# Single substitutions in a minibinder against an Acinetobacter DUF306 protein

The surface covered by the binder was a set of strands and their connecting loops on a DUF306 domain-containing protein from Acinetobacter. Hydrophobic side chains lay near its middle, with polar and charged groups around them. The binder was a 91-residue minibinder that presented its own strands and loops to this face. All structures and outcomes here were computed, and none was measured in an assay.

Target sequence: MLKHWIISTGLISCLTITGCAATTSAPTASVAKVTSSASSQSQQPTLLYQQHWVATEINGFQVESSEKTPQIQFDSSSKRFSGSDGCNQIMGSFNTTDDHLSFGQIASTKMMCPDANSLTATQYQQALAKVTSYRASSQLLVLFDQNGQTLIAFKKADT

Starting binder: MRLEEIGFEKSKYKYKGNVIYENELIVLTFYQNRILEIITVLDEEYVRRVFEEYGIEGDIYDNNGVVFAKIDLKKYSDEEILKLLEELANQ

A model of the two together, with the target as the first chain:
């Protein structure tokens, strides 16, 4: 068994013989790290709060781009999120520490929607309830469950 | 060569079996040494071209400006995957 994460050891040519089972694990890498050295010190969740996020995929299912696409934003001062699940406006609390993220109870409006929008909204809220961590950049937000499985991918909303 | 040396940062969150890396444009999820999922805002046509140039098969699609790709890690060596990822990281 010589398959292993490309990044698990960072010594692929040297450590493949040591019997590490990961074939494609690799440690963290930084593109253009020099220009963002101060940014590495500021890896706080500022990027999460400065953006409006539009969902693109929920649990591996494509989300159609429309006026009713699920959206979210986070208010750092109140620790409240707000947005849409593709059918209703939703809001609630969130907590974050480092890479951890969790949502409290979700409050929602009660609009009636076409069956496709209601299904998307149900899947979206169910996915939000499973979130335990996130990764954010200036253009991409991905939410994960406790196993590291991708739950929702978002892009930065156009301004 | 390590992914950190080509611009990826490893997630500090400890997951059961999965490993997550990212850079400014790309999120990488390694599912239990079997599947690599790539989520990126890079152009779909560019990502497809890179996969073709490096001889790597993957399921590639675009969802509203986010490109998703999945690679069966059992088909490729660590070196082959690293070269692909280095090219994507350098765009």
């Amino acid at each position: 068994m010589l398959k292993h994460w490309i990044i698990s050891t960072g010594l692929i040519s040297c450590l493949t013989i040591t019997g590490c089972a990961a074939t494609t694990s690799a440690p963290t890498a930084s593109v253009a790290k020099v220009t963002s050295s101060a940014s590495s010190q500021s890896q706080q969740p500022t990027l999460l709060y400065q953006q409006h996020w539009v969902a693109t995929e929920i649990n591996g299912f494509q989300v159609e781009s429309s006026e009713k696409t699920p959206q979210i934003q986070f208010d750092s001062s109140s620790k409240r999120f707000s947005g849409s699940d593709g059918c209703n406006q939703i809001m609630g609390s969130f907590n974050t520490t480092d890479d951890h993220l969790s949502f409290g109870q979700i409050a929602s409006t009660k609009m009636m929607c076409p069956d496709a929008n209601s299904l998307t909204a149900t899947q979206y809220q169910q996915a939000l309830a499973k979130v335990t961590s996130y990764r954010a950049s200036s253009q991409l937000l991905v939410l994960f469950d406790q196993n590291g499985q991708t739950l929702i991918a978002f892009k930065k909303a156009d301004t | 060569m390590r992914l950190e040396e080509i611009g990826f940062e490893k997630s500090k969150y400890k997951y059961k079996g999965n490993v997550i890396y990212e850079n400014e444009l790309i999120v990488l999820t390694f599912y239990q040494n079997r599947i690599l999922e790539i989520i990126t805002v890079l152009d779909e046509e560019y990502v497809r071209r890179v996969f073709e140039e490096y001889g790597i098969e993957g399921d590639i699609y675009d969802n509203n400006g986010v490109v998703f790709a999945k690679i069966d890690l059992k088909k490729y060596s660590d070196e082959e995957i690293l070269k692909l990822l280095e090219e994507l990281a350098n765009q």

In the starting model, binder Ile20, Val27, Ile39 and Val41 lay across target Leu140, Val142 and Phe144. On one side, the binder's early strands and loops met target Asp99, Ser133, Arg135 and the loop around Gly148. On the other, binder residues 61 to 68 faced target Thr56, Glu57 and their neighbours. Each trial made one substitution in the baseline, the best design up to that point.

## Trial 1: Leu25Lys

Binder Leu25 sat in a loop and only grazed target Leu140. With lysine there, the modelled interaction got stronger, and Leu25Lys entered the baseline.

The lysine made no more contact than the leucine had, but the binder shifted. Its Tyr13 now rested against target Thr132, and its Lys16 and Asn18 formed main-chain hydrogen bonds with target Gln146 and Asn147. The benefit may have come from this adjustment, since nothing at position 25 itself explained it.

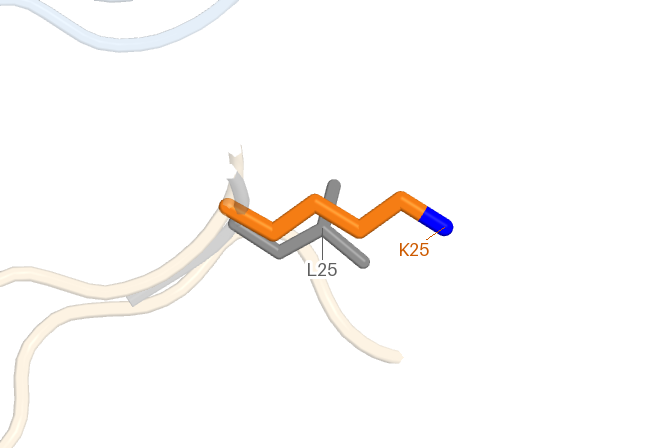
Binder Leu25Lys, with no target residue near enough to draw; close-ups show the old side chain in gray, the new one in orange and target residues in blue. The close-ups each come from a single predicted structure, whose polar contacts are dashed; the text follows the consensus of the predictions, so the two can differ.

## Trial 2: Asn63Gly

Asn63, on the binder's fifth strand, hydrogen-bonded to the backbone of target Thr56 and Val63 and leaned on target Gln62. Replacing it with glycine was predicted to be very harmful.

Glycine barely reached Thr56 and Gln62, and a new hydrogen bond from the backbone of binder Asp62 to target Gln62 did not compensate. Removing the side chain probably cost both contact and local order, as glycine tends to loosen a strand.

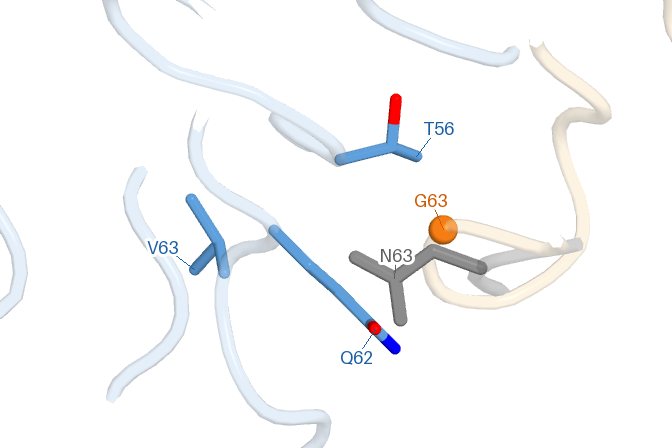
Binder Asn63Gly beside target Thr56, Gln62 and Val63.

## Trial 3: Asn63Glu

The same asparagine, bridging the backbone of target Thr56 and Val63, was next changed to glutamate. This variant was far inferior by the score.

No reliable pose emerged, so its contacts could not be read. One plausible cause was the negative charge, which the baseline geometry would place near target Glu57.

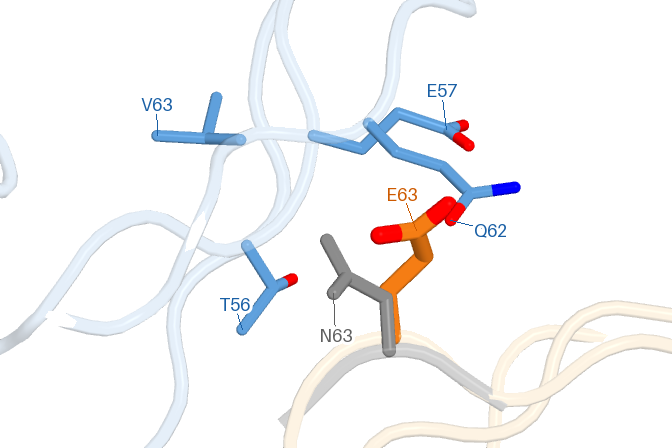
Binder Asn63Glu laid onto the baseline pose, with target Thr56, Glu57, Gln62 and Val63.

## Trial 4: Val66His

Val66, on the binder's sixth strand, nestled among target Thr56, Leu140 and Lys155. Histidine in its place made the modelled interaction much weaker.

Again the binder could not be placed with confidence. A larger, polar ring was presumably a poor match for a space that suited a compact hydrophobic side chain.

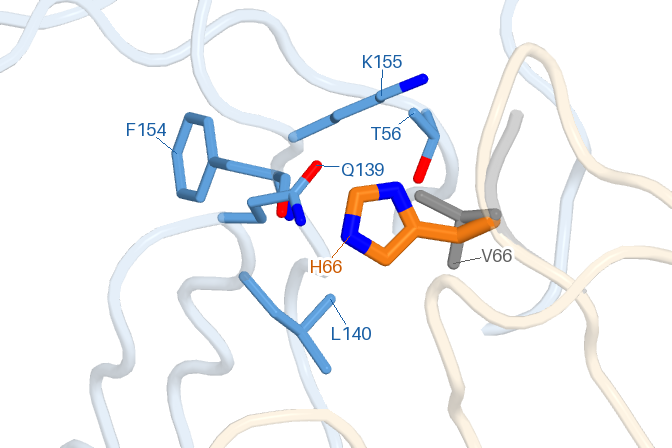
Binder Val66His superimposed on the baseline pose, among target Thr56, Gln139, Leu140, Phe154 and Lys155.

## Trial 5: Tyr13Lys

From a binder loop, Tyr13 lay against target His100, Thr132 and Ser133 and hydrogen-bonded to Thr132. The change to lysine was predicted to be harmful.

Lysine kept a hydrogen bond to Thr132 and contact with Ser133, but no longer packed on His100 or Thr132. The main-chain bond from binder Lys16 to target Gln146 also went. The broad face of the ring therefore seemed to supply something that a hydrogen bond alone could not.

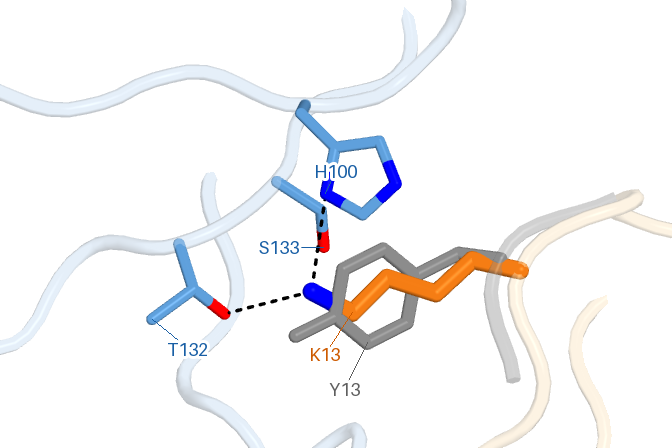
Binder Tyr13Lys with target His100, Thr132 and Ser133, the old binder laid onto the new pose.

## Trial 6: Tyr61Phe

Binder Tyr61, on the fifth strand, hydrogen-bonded to target Glu57 and touched target Gln62. Phenylalanine, which lacks only the hydroxyl, proved far inferior by the score.

The ring still met Gln62, but the bond to Glu57 was gone and the pose moved, bringing binder Glu9 against target Ser40. So large an effect from one hydroxyl suggested that its bond to the carboxylate helped fix this side of the interface.

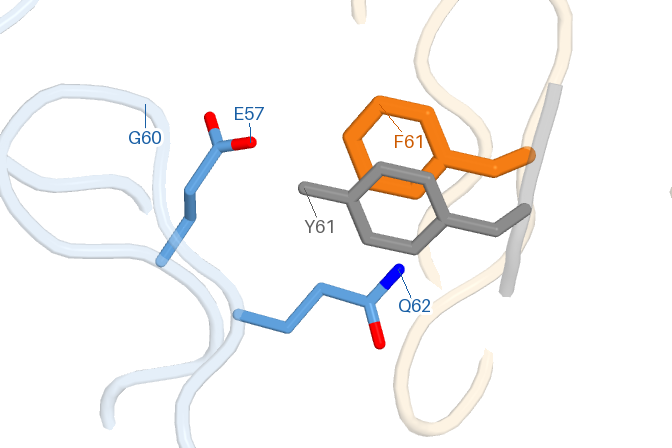
Binder Tyr61Phe near target Glu57, Gly60 and Gln62.

## Trial 7: Asn63Tyr

Tyrosine was tried in place of binder Asn63, which touched target Gln62 and bonded to the neighbouring backbone. The modelled interaction weakened sharply.

Locally the tyrosine looked reasonable, packing against target Thr56, Gln62 and Val63 and bonding to the Val63 backbone. However, binder Tyr61 lost contact with Gln62, and binder Tyr31 lost a hydrogen bond to target Gln149. The rigid ring may have made its contacts at its neighbours' expense.

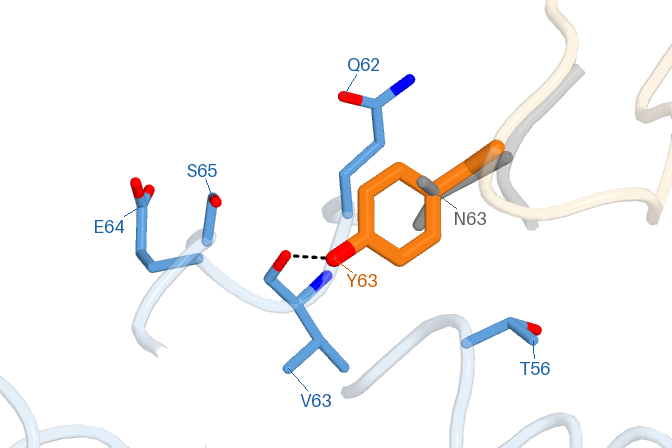
Binder Asn63Tyr alongside target Thr56, Gln62, Val63, Glu64 and Ser65.

## Trial 8: Ser11Gln

Ser11, on the binder's first strand, rested against target Arg135. The glutamine variant was inferior to the baseline by the score.

The longer side chain touched target Asp99 as well as Arg135 and bonded to the backbone of target Tyr134, while binder Tyr61 and Asn63 gained contacts with target Glu57. Yet binder Tyr13 came away from target Thr132, and the Lys16 bond to target Gln146 broke. The extra length perhaps unseated the adjoining binder loop.

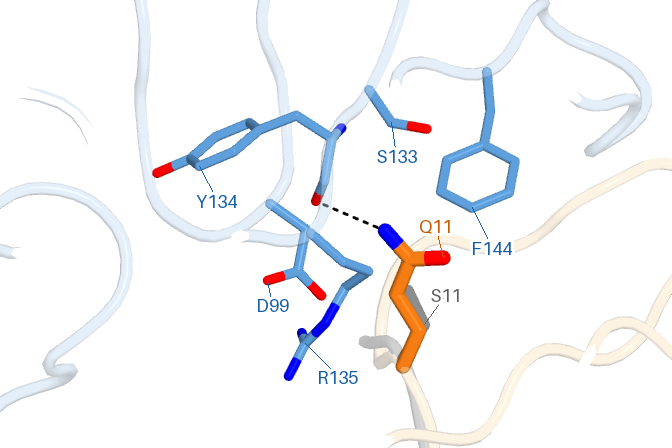
Binder Ser11Gln with target Asp99, Ser133, Tyr134, Arg135 and Phe144.

## Trial 9: Val66Ala

Binder Val66, between target Thr56, Leu140 and Lys155, was trimmed to alanine. The prediction marked this as very harmful.

Alanine reached only Thr56. Further away, binder Tyr13 and Lys16 lost their hold on target Thr132 and Gln146. Taken with the histidine result, this implied a site that needed filling with a nonpolar side chain of about valine's size.

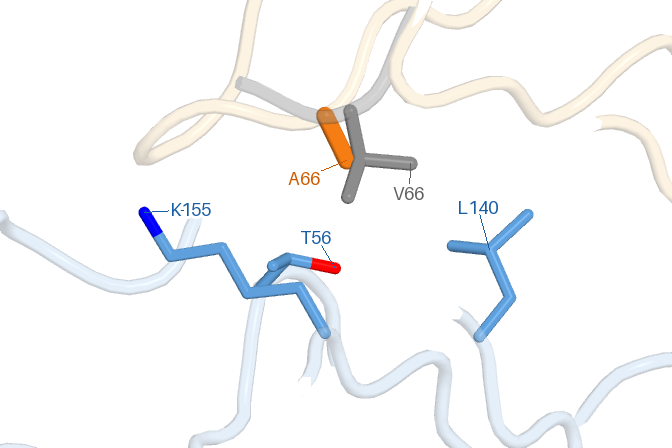
Binder Val66Ala facing target Thr56, Leu140 and Lys155.

## Trial 10: Gly65Val

Gly65 lay in the loop between the binder's fifth and sixth strands, just brushing target Lys155. With valine, the modelled interaction became far weaker.

The binder took up a different pose, with the valine against target Glu57, Asn59, Thr150, Leu151 and Ala153. These contacts thus belonged to another arrangement and were not additions to the old interface. The turn may have needed a backbone conformation that is easy for glycine but strained for a β-branched residue.

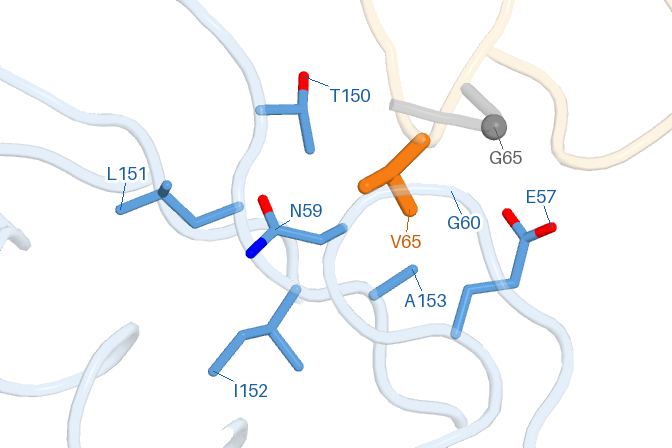
Binder Gly65Val with target Glu57, Asn59, Gly60, Thr150, Leu151, Ile152 and Ala153, the old binder overlaid on the new pose.

## Trial 11: Asn18Leu

Asn18, on the binder's second strand, packed against target Asn147 and Gly148 and hydrogen-bonded to the backbone of both. Leucine, similar in size but nonpolar, was much inferior by the score.

Only the packing on Gly148 survived, and binder Tyr13 and Lys16 again lost their links to target Thr132 and Gln146. The exposed backbone of this target loop apparently called for a polar partner.

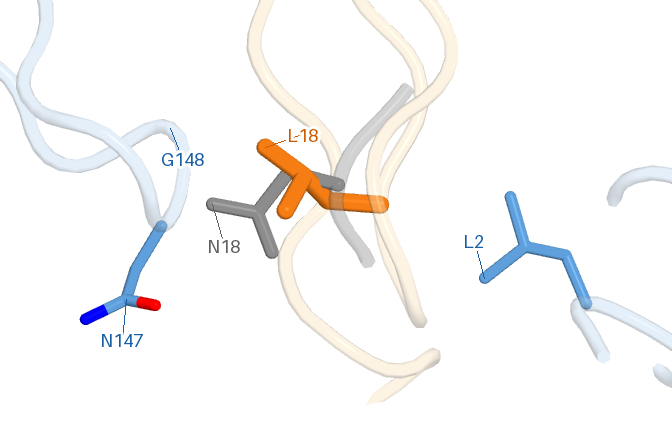
Binder Asn18Leu near target Leu2, Asn147 and Gly148, with the old binder placed on the new pose.

## Trial 12: Glu22Asn

Further along that strand, binder Glu22 packed on target Arg135, formed a salt bridge with it and hydrogen-bonded to target Gln44. Asparagine was predicted to be helpful, and the baseline became Leu25Lys/Glu22Asn.

Asn22 still lay against Arg135 and hydrogen-bonded to it, while binder Glu9 took over the salt bridge and binder Glu24 gained a bond to target Ser138. The main-chain bonds to target Gln146 and Asn147 were lost, as was the bond from binder Tyr31 to target Gln149, so these were evidently dispensable. A shorter, neutral residue may have let Arg135 engage two binder strands at once.

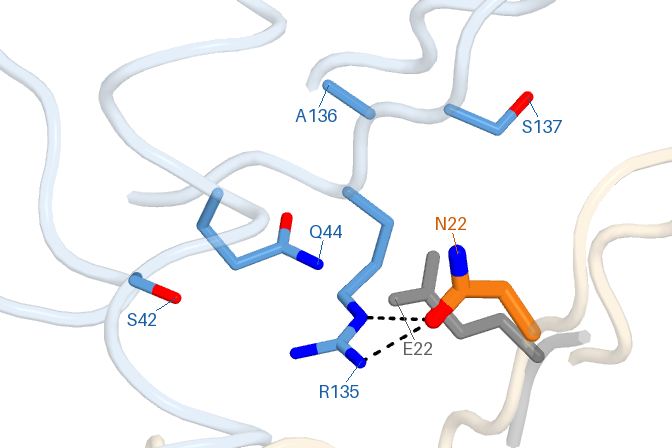
Binder Glu22Asn with target Ser42, Gln44, Arg135, Ala136 and Ser137.

## Trial 13: Asn63Arg

In the new baseline, binder Asn63 touched only target Gln62. Arginine was predicted to be harmless but no real improvement, and it was not carried forward.

It packed on target Thr56, Glu57 and Gln62, formed a salt bridge with Glu57 and bonded to the backbone of target Gly60. Binder Val27 and Ile39 also gained contact with target Leu140. A flexible, positive side chain seemed to suit this acidic spot, though the cost of ordering and desolvating it may have cancelled the gain.

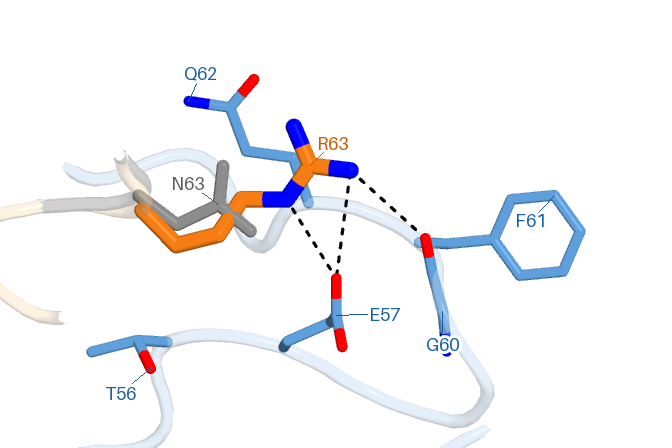
Binder Asn63Arg beside target Thr56, Glu57, Gly60, Phe61 and Gln62.

## Trial 14: Phe68Tyr

Phe68, on the binder's sixth strand, lay against target Glu57 and Ala153. Adding a hydroxyl to make tyrosine left the modelled interaction much weaker.

The ring kept both contacts and gained a hydrogen bond to target Thr56, but the binder shifted. Binder Asn18 moved onto target Arg135 and Phe144, Glu9 lost its salt bridge, and Ser11 parted from target Asp99 and Arg135. Accommodating the hydroxyl probably pushed the rest of the interface out of register.

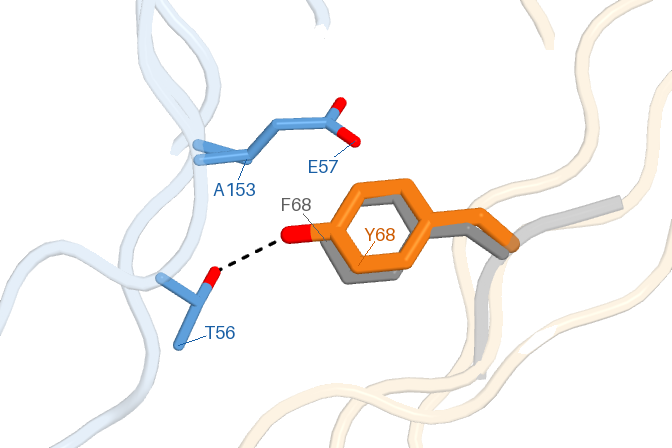
Binder Phe68Tyr with target Thr56, Glu57 and Ala153, the old binder laid onto the new pose.

## Trial 15: Asn63Asp

Binder Asn63, resting on target Gln62, was exchanged for aspartate, which has nearly the same shape. The result was inferior by the score.

Aspartate kept the Gln62 contact but brought a negative charge close to target Glu57. The pose shifted, drawing binder Tyr15 off target Ser133 and binder Asn18 and Ile20 off target Gly148. Charge repulsion was the likeliest cause, consistent with the glutamate result and the tolerance for arginine.

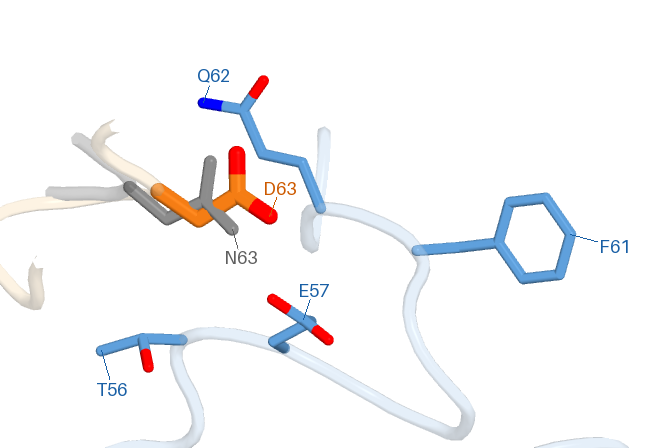
Binder Asn63Asp next to target Thr56, Glu57, Phe61 and Gln62.

## The final design

The best design overall was Leu25Lys/Glu22Asn. It was far superior to the starting binder by the score, and its interface was predicted with confidence.

Final binder: MRLEEIGFEKSKYKYKGNVIYNNEKIVLTFYQNRILEIITVLDEEYVRRVFEEYGIEGDIYDNNGVVFAKIDLKKYSDEEILKLLEELANQ

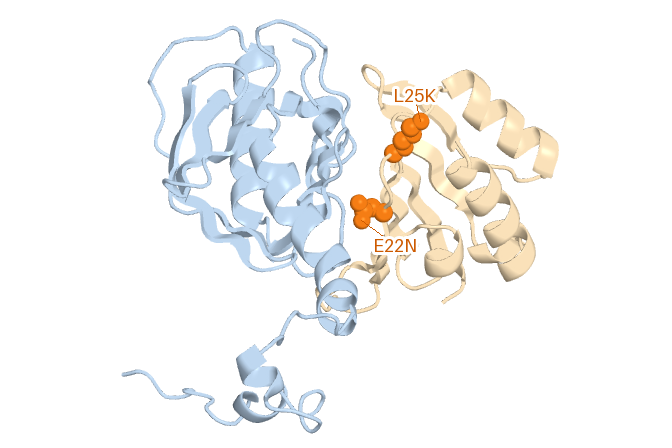
The whole final complex, with the target in pale blue, the binder in pale orange and the side chains of Leu25Lys/Glu22Asn as orange spheres.

## What this target wants from a binder

Around target Thr56 and Glu57, the predictions favored a close fit. Binder position 61 needed tyrosine's hydroxyl for Glu57, whereas position 68 did better with plain phenylalanine. Position 66 suited a compact hydrophobe such as valine, and the turn at 65 favored glycine. Position 63 accepted asparagine or arginine, but not glycine, tyrosine or an acid.

On the other side, the predictions favored a small residue at binder position 11, tyrosine at 13 against target His100 and Thr132, and asparagine at 18 for the backbone of target Asn147 and Gly148. Target Arg135 was best served by a neutral asparagine at 22, with binder Glu9 supplying the charge. Lysine was preferred to leucine at the peripheral position 25. Binder Ile20, Val27, Ile39 and Val41 covered the hydrophobic middle, but were never varied.

The predictions argued against placing negative charge beside target Glu57, removing hydrogen-bond partners from that carboxylate or the Gly148 loop, and adding bulk that gained a local contact while unseating the rest of the binder.